Client: What surface of the target does this nanobody cover? The target is shikimate kinase from Chromobacterium.

Target sequence: MIESVLLLVSGLPGSGKSTLARGMAEALAWPCLDKDDFLEALFDARGIGDAAWRRALSREADSRFLAALQAAPRAVACSWWRHPRGEGGSGTPIGGLARPGRLVLELHCRCPAELAAARFARRVRHPGHLDAQRDPGALSLQLRRAERLGPLGLGQCLILDASVQTDLSGALAWTRDALAAGALADPPRHP

Starting nanobody: EVQLLESGGGEVQPGGSLRLSCAASGFTFSSVEMSWYRQAPGKQREWVSTIWSDGFRVYAESVKGRFTISRDNAKNTLYLQMSSLRAEDTAVYYCATDVPYRGSRSGLATSYWGQGTLVTVKP

Backbone model:
């Protein structure tokens, strides 16, 4: 009955969610699908442009990323997701992630907005992201609002305090328990 | 073995000052960010401040302008200078760090915490 599994990794930019996603994917032997990898491949293939160009490529990257998720029987998926209760159009769309026959799990990287913003500002990314052009004040406000919204809530969720603990073994144990419980929810078998 | 040991807590009157210390050992102190957290009775643990190896610092809004984080890499010691203390600053204060997991290919780290030092600001 359960034929696909999606482990969502959510959290603010700068919360460490990509690092957690890669560690989980490696430990589970699942693909790690990260929106930024899709976007950076487009920067490499199509070039770097202005803010409008980046936005256009980001929308195309969302489409390619989401198509890859639909095609994968199991994946760890990492993005800055558009929160169901959020105001505004920033972030990867979440429509269609929760479907019949798909088990959706969430690992949420909780991190104070001020700390996440500081970590984000200090990292170096592909120049196509245009990080130097970002309005720091607008970003900080966006992160404070997103922090208050918390996890996406599209499925069973484990909240990890990314500023306190990055213990992969606990997240793995929780994930494996949730997978086993999902398998037991399959239709009854003949005796 | 990673160890973090806080000291410098105590009782103080409102408006007073305290300086907390955190002695660190068992890792390359100068290569990691160091943080202070606090936990008031009956409340969730809350982030206070972080300092990077190059001295860049960030503060929670509730303490900005009153607390100063610093580090002495030669002594493997983290500090928190607290001033203009208020009753709501009463908490157990912890230092913390993430130390990269040896051999990790994913870049994950293990979080380490001290035992905490109590700061009490009298009403």
């Amino acid at each position: 009955m359960i034929e696909s599994v999606l482990l969502l990794v959510s959290g603010l930019p700068g919360s460490g969610k990509s690092t957690l996603a890669r560690g989980m994917a490696e430990a589970l032997a699942w693909p790690c699908l990260d929106k930024d990898d899709f976007l950076e491949a487009l920067f490499d293939a199509r070039g770097i442009g202005d803010a409008a160009w980046r936005r256009a490529l980001s929308r195309e990257a969302d489409s390619r990323f989401l198509a890859a998720l639909q095609a994968a029987p199991r994946a760890v998926a990492c993005s800055w997701w558009r929160h169901p209760r959020g105001e505004g159009g920033s972030g990867t769309p979440i429509g269609g992630l929760a479907r019949p026959g798909r088990l959706v799990l969430e690992l949420h990287c909780r991190c104070p907005a001020e700390l996440a913003a500081a970590r984000f500002a200090r990292r170096v990314r592909h120049p196509g992201h245009l990080d130097a052009q970002r309005d720091p004040g607008a970003l900080s406000l966006q992160l404070r609002r997103a922090e208050r919204l918390g996890p996406l809530g599209l499925g069973q969720c484990l909240i990890l305090d990314a500023s306190v603990q990055t213990d992969l073994s606990g997240a793995l144990a929780w994930t494996r328990d949730a997978l086993a419980a999902g398998a037991l929810a399959d239709p009854p078998r003949h005796p | 073995e990673v160890q973090l040991l806080e000291s410098g807590g105590g009782e103080v009157q409102p408006g007073g000052s305290l300086r907390l210390s955190c002695a660190a050992s068992g890792f390359t102190f100068s290569s990691v960010e160091m943080s202070w957290y606090r936990q008031a009775p009956g409340k969730q643990r809350e982030w206070v401040s972080t300092i990077w190896s190059d001295g860049f610092r960030v503060y929670a809004e509730s303490v900005k302008g009153r607390f100063t984080i610093s580090r002495d890499n030669a002594k493997n010691t983290l500090y928190l200078q607290m001033s203009s203390l208020r009753a709501e600053d009463t908490a157990v204060y912890y230092c913390a760090t993430d130390v990269p997991y040896r051999g990790s290919r994913s870049g994950l780290a293990t979080s380490y915490w001290g035992q905490g030092t109590l700061v009490t600001v009298k009403p």

Consultant: It covers a helical face bearing target E114, L115, A118, R119 and R122, and a loop around target S163 and V164. All structures and binding outcomes here are computed predictions, not assay results. Numbering runs sequentially along each chain, without an antibody scheme.

Client: Which binder residues meet that surface?

Consultant: E33 in CDR1 forms a salt bridge with target R119, and D54 in CDR2 with target R122. T50, W52, F56 and V58 of CDR2 lie against the helix, along with framework W47. Framework Y37 and W113 meet the loop. In CDR3, R105 pairs with target E26, and L108 rests against target T19 and L168. This is our initial parent, meaning the best design so far, against which each new one is judged.

Client: What happens with E33K, W52P and V58I together?

Consultant: That design is a far poorer predicted binder, with no reliable placement on the target. E33K puts a positive charge opposite target R119. W52P removes a broad ring covering target L115, A118, R119 and R122, while V58I adds bulk near target E114 and A118. Any of them could contribute.

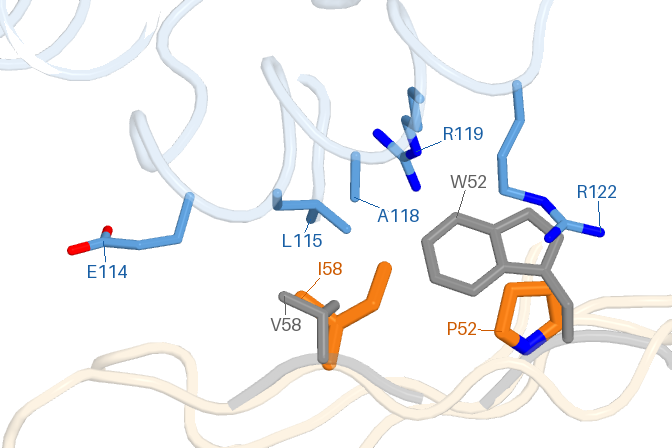
V58I and W52P on the parent's pose near target E114, L115, A118, R119 and R122, with old side chains gray, new ones orange and target residues blue. Each close-up shows one of several predicted models, with close polar atoms joined by dashes; the description keeps to bonds found in a majority of the models.

Client: And S111N, in CDR3?

Consultant: It is a poorer predicted binder. Serine only brushes the target loop, whereas asparagine hydrogen bonds to the backbone of target V164 and lies against Q165. However, binder L108 loses its contact with target T19, so a cost elsewhere may outweigh the local gain.

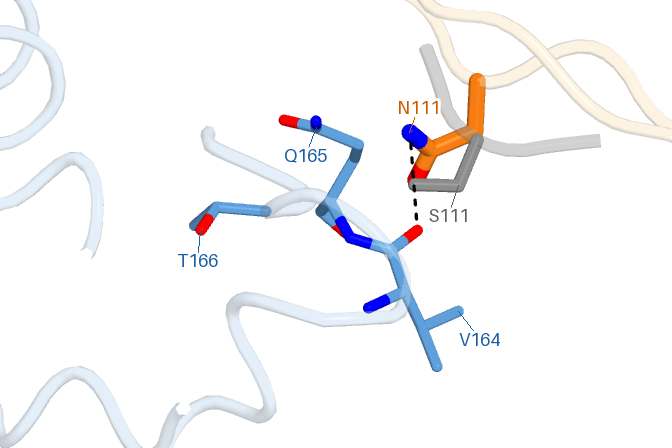
S111N beside target V164, Q165 and T166.

Client: How does E33Y fare?

Consultant: It is a much poorer predicted binder, without a dependable bound arrangement. Tyrosine is bulky and neutral, so it cannot reproduce the salt bridge to target R119. Since this edit stands alone, it suggests that the acid at position 33 matters.

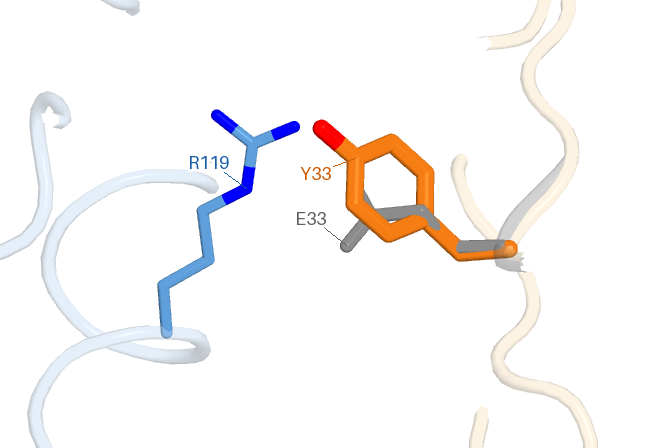
E33Y laid onto the parent's pose beside target R119.

Client: What about S106Q in CDR3?

Consultant: Predicted binding is about the same, and the parent stays. Serine skims target T19, R22, G23 and E26, while glutamine finds no lasting partner. Binder L108 again loses target T19, which suggests that this loss alone does not explain the S111N result.

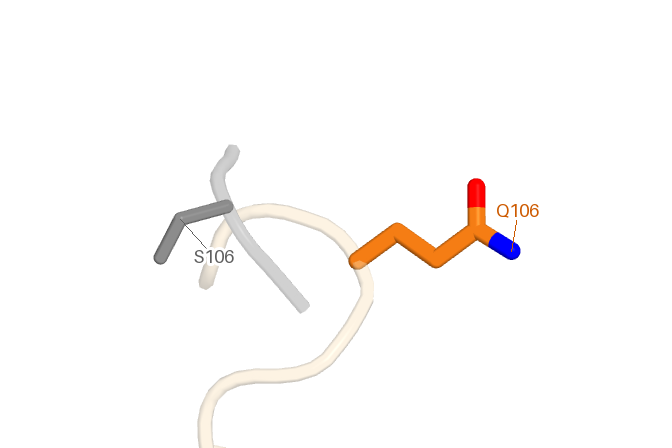
S106Q, with the parent laid onto the new pose and no target residue close enough to draw.

Client: What does V58K do?

Consultant: It makes a far poorer predicted binder. Valine sits against target E114 and A118, and with lysine no trustworthy complex emerges. Although lysine might seem a partner for that glutamate, this CDR2 site probably suits a compact nonpolar group better than a long charged one.

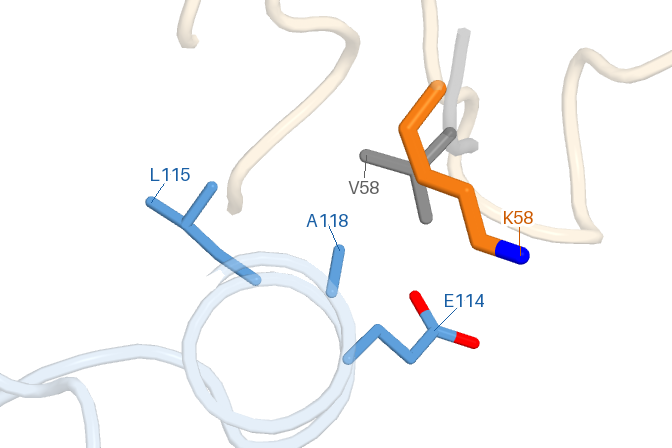
V58K near target E114, L115 and A118.

Client: And D54L, also in CDR2?

Consultant: This is a much poorer predicted binder, and its placement is uncertain. Leucine branches much as aspartate does but has no charge to pair with target R122. Losing that salt bridge is the likely cause.

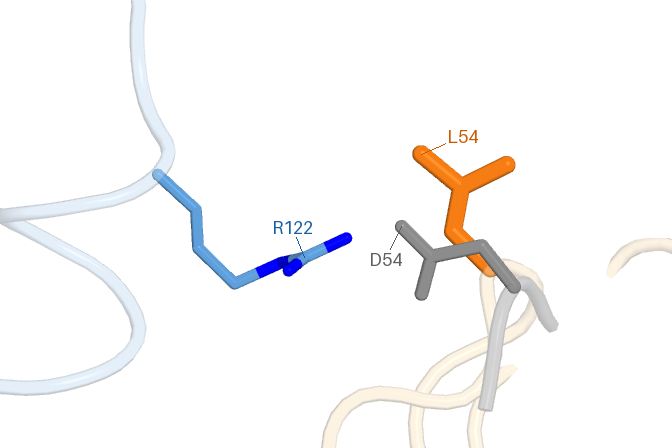
D54L laid onto the parent's pose beside target R122.

Client: What comes of D98A in CDR3?

Consultant: It is a better predicted binder and becomes the parent. Aspartate only grazes target V164, whereas alanine settles against target Q165. Burying a charge without a partner is costly, so a small neutral side chain plausibly sits more easily by this loop.

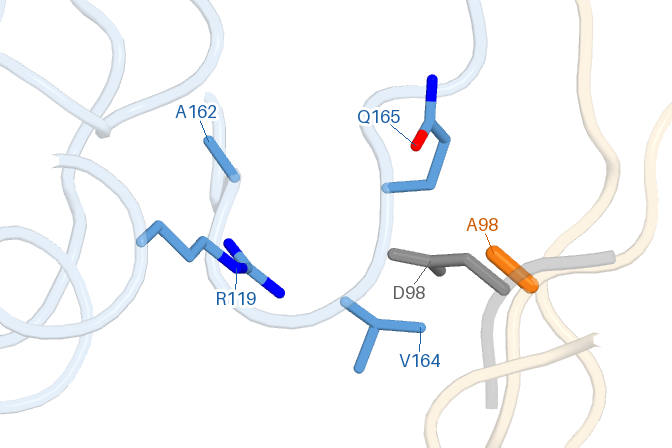
D98A with target R119, A162, V164 and Q165.

Client: How about T97F, L108E and S111L, all in CDR3?

Consultant: Together they give a far poorer predicted binder. F97 lacks threonine's faint contact with target V164, and E108 keeps little of leucine's contact with target L168. L111 lies against target V164 and Q165 but gives up the hydrogen bond serine now makes to the Q165 backbone. The binder shifts, losing Y37's hydrogen bonds to the target loop and T50's contact with target L115. No single edit can be blamed.

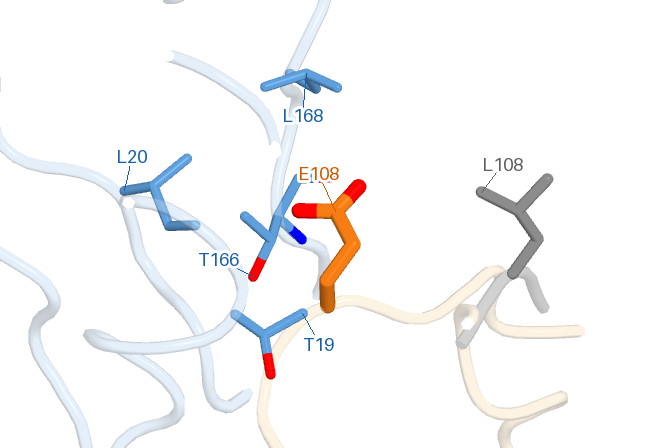
L108E near target T19, L20, T166 and L168, with the parent laid onto the new pose.

Client: What about S53P in CDR2?

Consultant: The result is a better predicted binder, so the parent now carries D98A and S53P. Neither serine nor proline keeps contact with the target, so contacts do not explain the gain. Proline restricts the backbone and might steady the loop bearing binder W52 and D54.

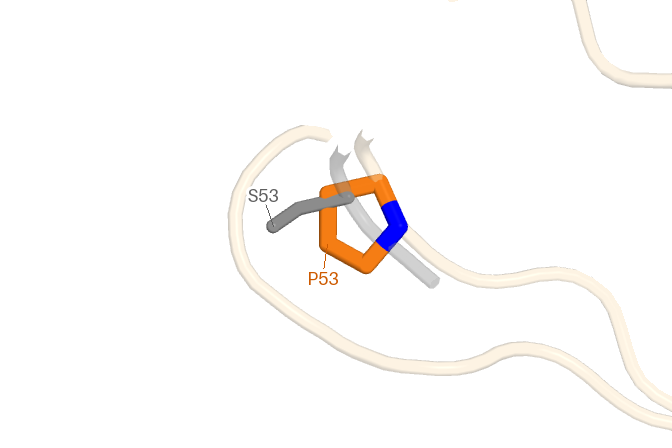
S53P, with no target residue close enough to draw.

Client: And R105S?

Consultant: It is a comparable predicted binder and is not carried forward. In this parent, the CDR3 arginine only just reaches target E26 and L168, and serine has no stable contact. The starting salt bridge there appears dispensable.

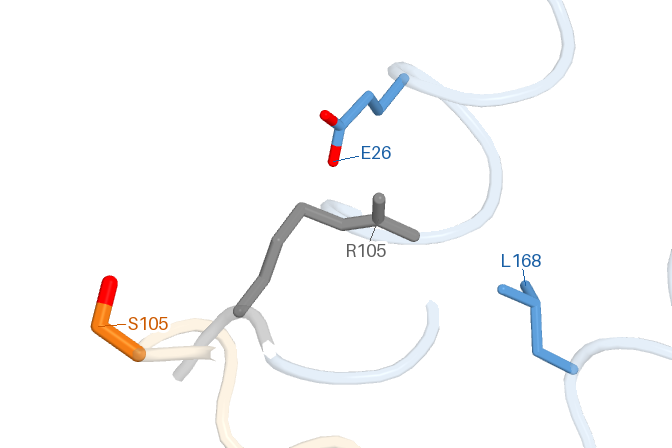
R105S near target E26 and L168.

Client: What happens with W52Y, V58I and G107F?

Consultant: That design is a far poorer predicted binder and cannot be placed with confidence. In the parent, W52 covers target A118, R119 and R122, V58 meets target E114 and A118, and G107 in CDR3 skims target T19 and Q165. A changed fit on the helix or a bulky ring replacing flexible glycine could each be responsible.

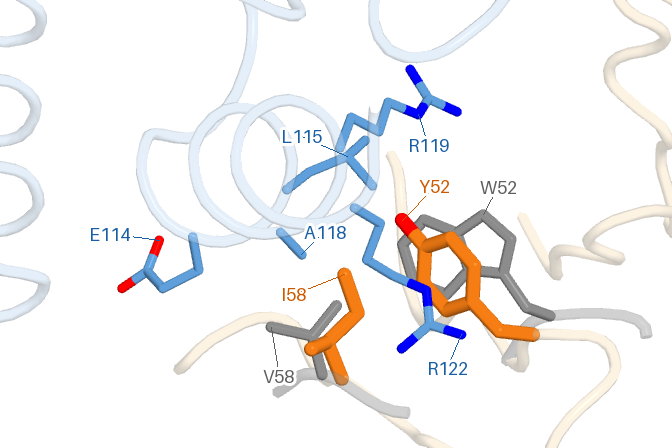
W52Y and V58I with target E114, L115, A118, R119 and R122.

Client: And W52L with R105S and A109G?

Consultant: Predicted binding is essentially level, so the parent stays. L52 keeps target A118 and R122 but releases R119. S105 has no steady partner, and G109 in CDR3, like alanine, only brushes the target loop.

Elsewhere, binder F56 gains target A118 as V58 loses it, W47 loses target E114, and Y37 loses a hydrogen bond to the target S163 backbone. Binder K64 also nears the like charge of target R144. Gains and losses may cancel, but tryptophan seems unnecessary at 52.

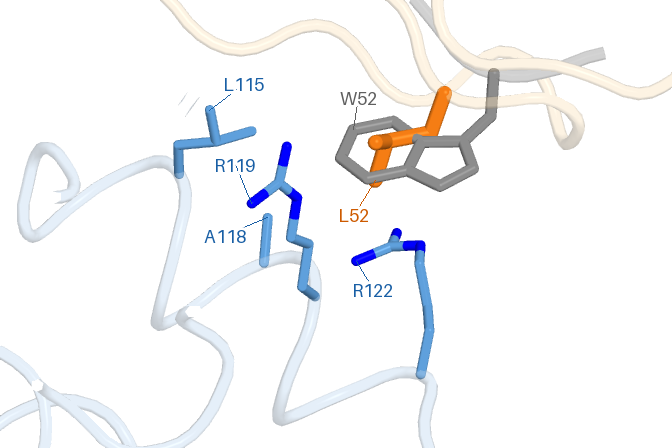
W52L with target L115, A118, R119 and R122.

Client: How do T50Y, W52Y and A109R fare?

Consultant: They make a much poorer predicted binder, with no credible docked position. Tyrosine may crowd the spot where T50 meets target L115, and arginine adds bulk and charge near target Q165 and T166. Both designs containing W52Y fare badly, but it is never isolated, so its role remains open.

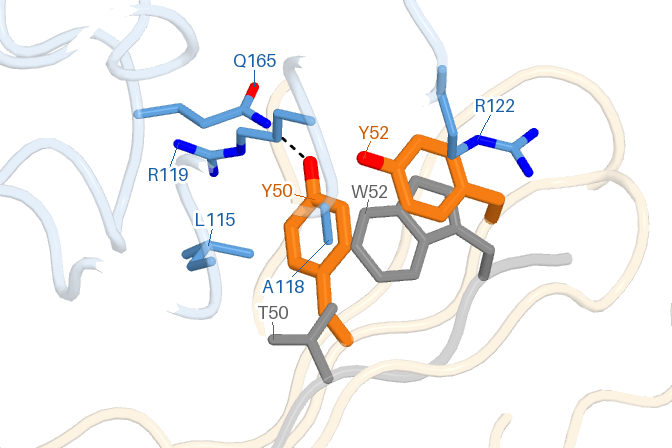
W52Y and T50Y with target L115, A118, R119, R122 and Q165.

Client: What about T97K alone?

Consultant: It is a far poorer predicted binder. Threonine hardly reaches target V164, and lysine holds no contact, yet the binder shifts and Y37 loses its hydrogen bonds to target S163 and the V164 backbone. The design containing T97F loses these too, suggesting that a small residue at this CDR3 base helps seat the framework.

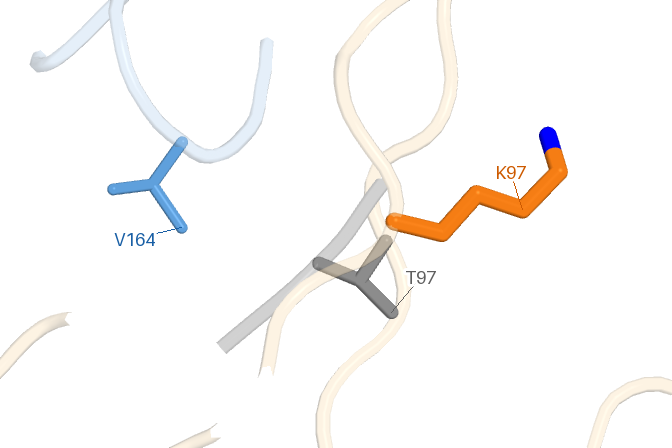
T97K beside target V164.

Client: And Y59K in CDR2?

Consultant: It is a similar predicted binder, leaving the parent in place. Either side chain makes only glancing contact with target E114, and lysine forms no salt bridge. The position looks peripheral.

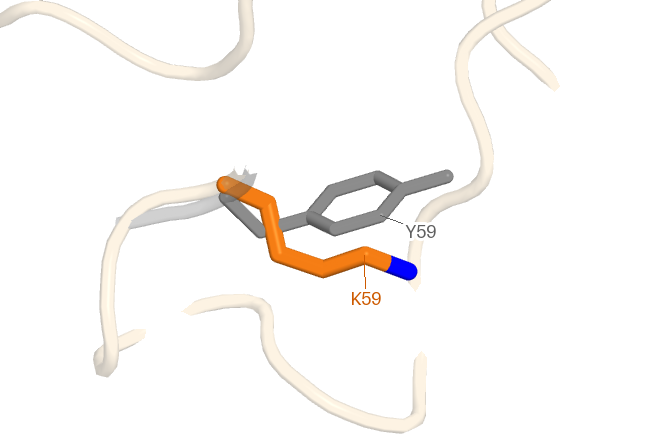
Y59K, with no target residue close enough to draw.

Client: What do W52L, R105S and S111N give?

Consultant: A better predicted binder, which becomes the parent. L52 keeps only target A118 from tryptophan's contacts, and S105 drops arginine's faint ones. N111 retains serine's contact with target V164 and its hydrogen bond to the Q165 backbone, and also nestles against Q165. Binder D54 adds packing with target R122, and F56 with target A118. Meanwhile, Y37 loses its bond to the target V164 backbone, W47 loses target E114, and V58 loses target A118.

The level result with A109G in place of S111N hints that asparagine helps, but that comparison changes both positions. S111N alone is a poorer predicted binder than the start, so any benefit probably depends on its surroundings.

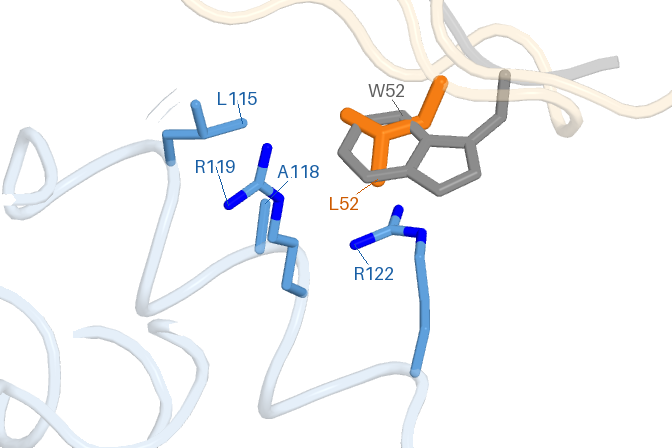
W52L beside target L115, A118, R119 and R122.

Client: Which design is best overall?

Consultant: The one carrying W52L, S53P, D98A, R105S and S111N. It is a far better predicted binder than the start, with a confidently modelled interface.

Final nanobody: EVQLLESGGGEVQPGGSLRLSCAASGFTFSSVEMSWYRQAPGKQREWVSTILPDGFRVYAESVKGRFTISRDNAKNTLYLQMSSLRAEDTAVYYCATAVPYRGSSSGLATNYWGQGTLVTVKP

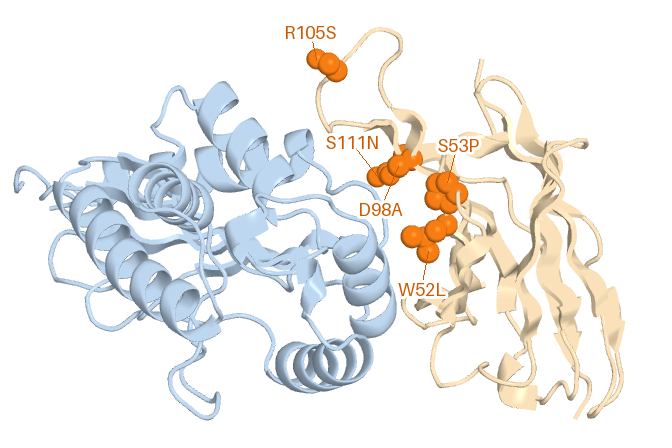
The final complex, with the target pale blue, the binder pale orange and side chains that differ from the start as orange spheres.

Client: So what does this target want from a binder?

Consultant: On the helix, the predictions favor acids at binder positions 33 and 54, facing target R119 and R122. Around them, uncharged W47, T50, L52, F56 and V58 cover the patch around target L115 and A118. Position 52 accepts leucine or tryptophan, and proline is favored at 53.

At the loop, they favor binder Y37 hydrogen bonding to target S163 and joining W113 against target V164. Nearby, binder position 97 suits a small residue, 98 a small neutral one, and 111 a polar side chain able to bond to the target backbone. Positions 59, 105 and 106 tolerate the edits tried.

The predictions argue against removing either arginine-facing acid, putting lysine at 58, or adding bulk at 97. They also caution against judging an edit by a new hydrogen bond or a nearby opposite charge without checking how the whole binder sits.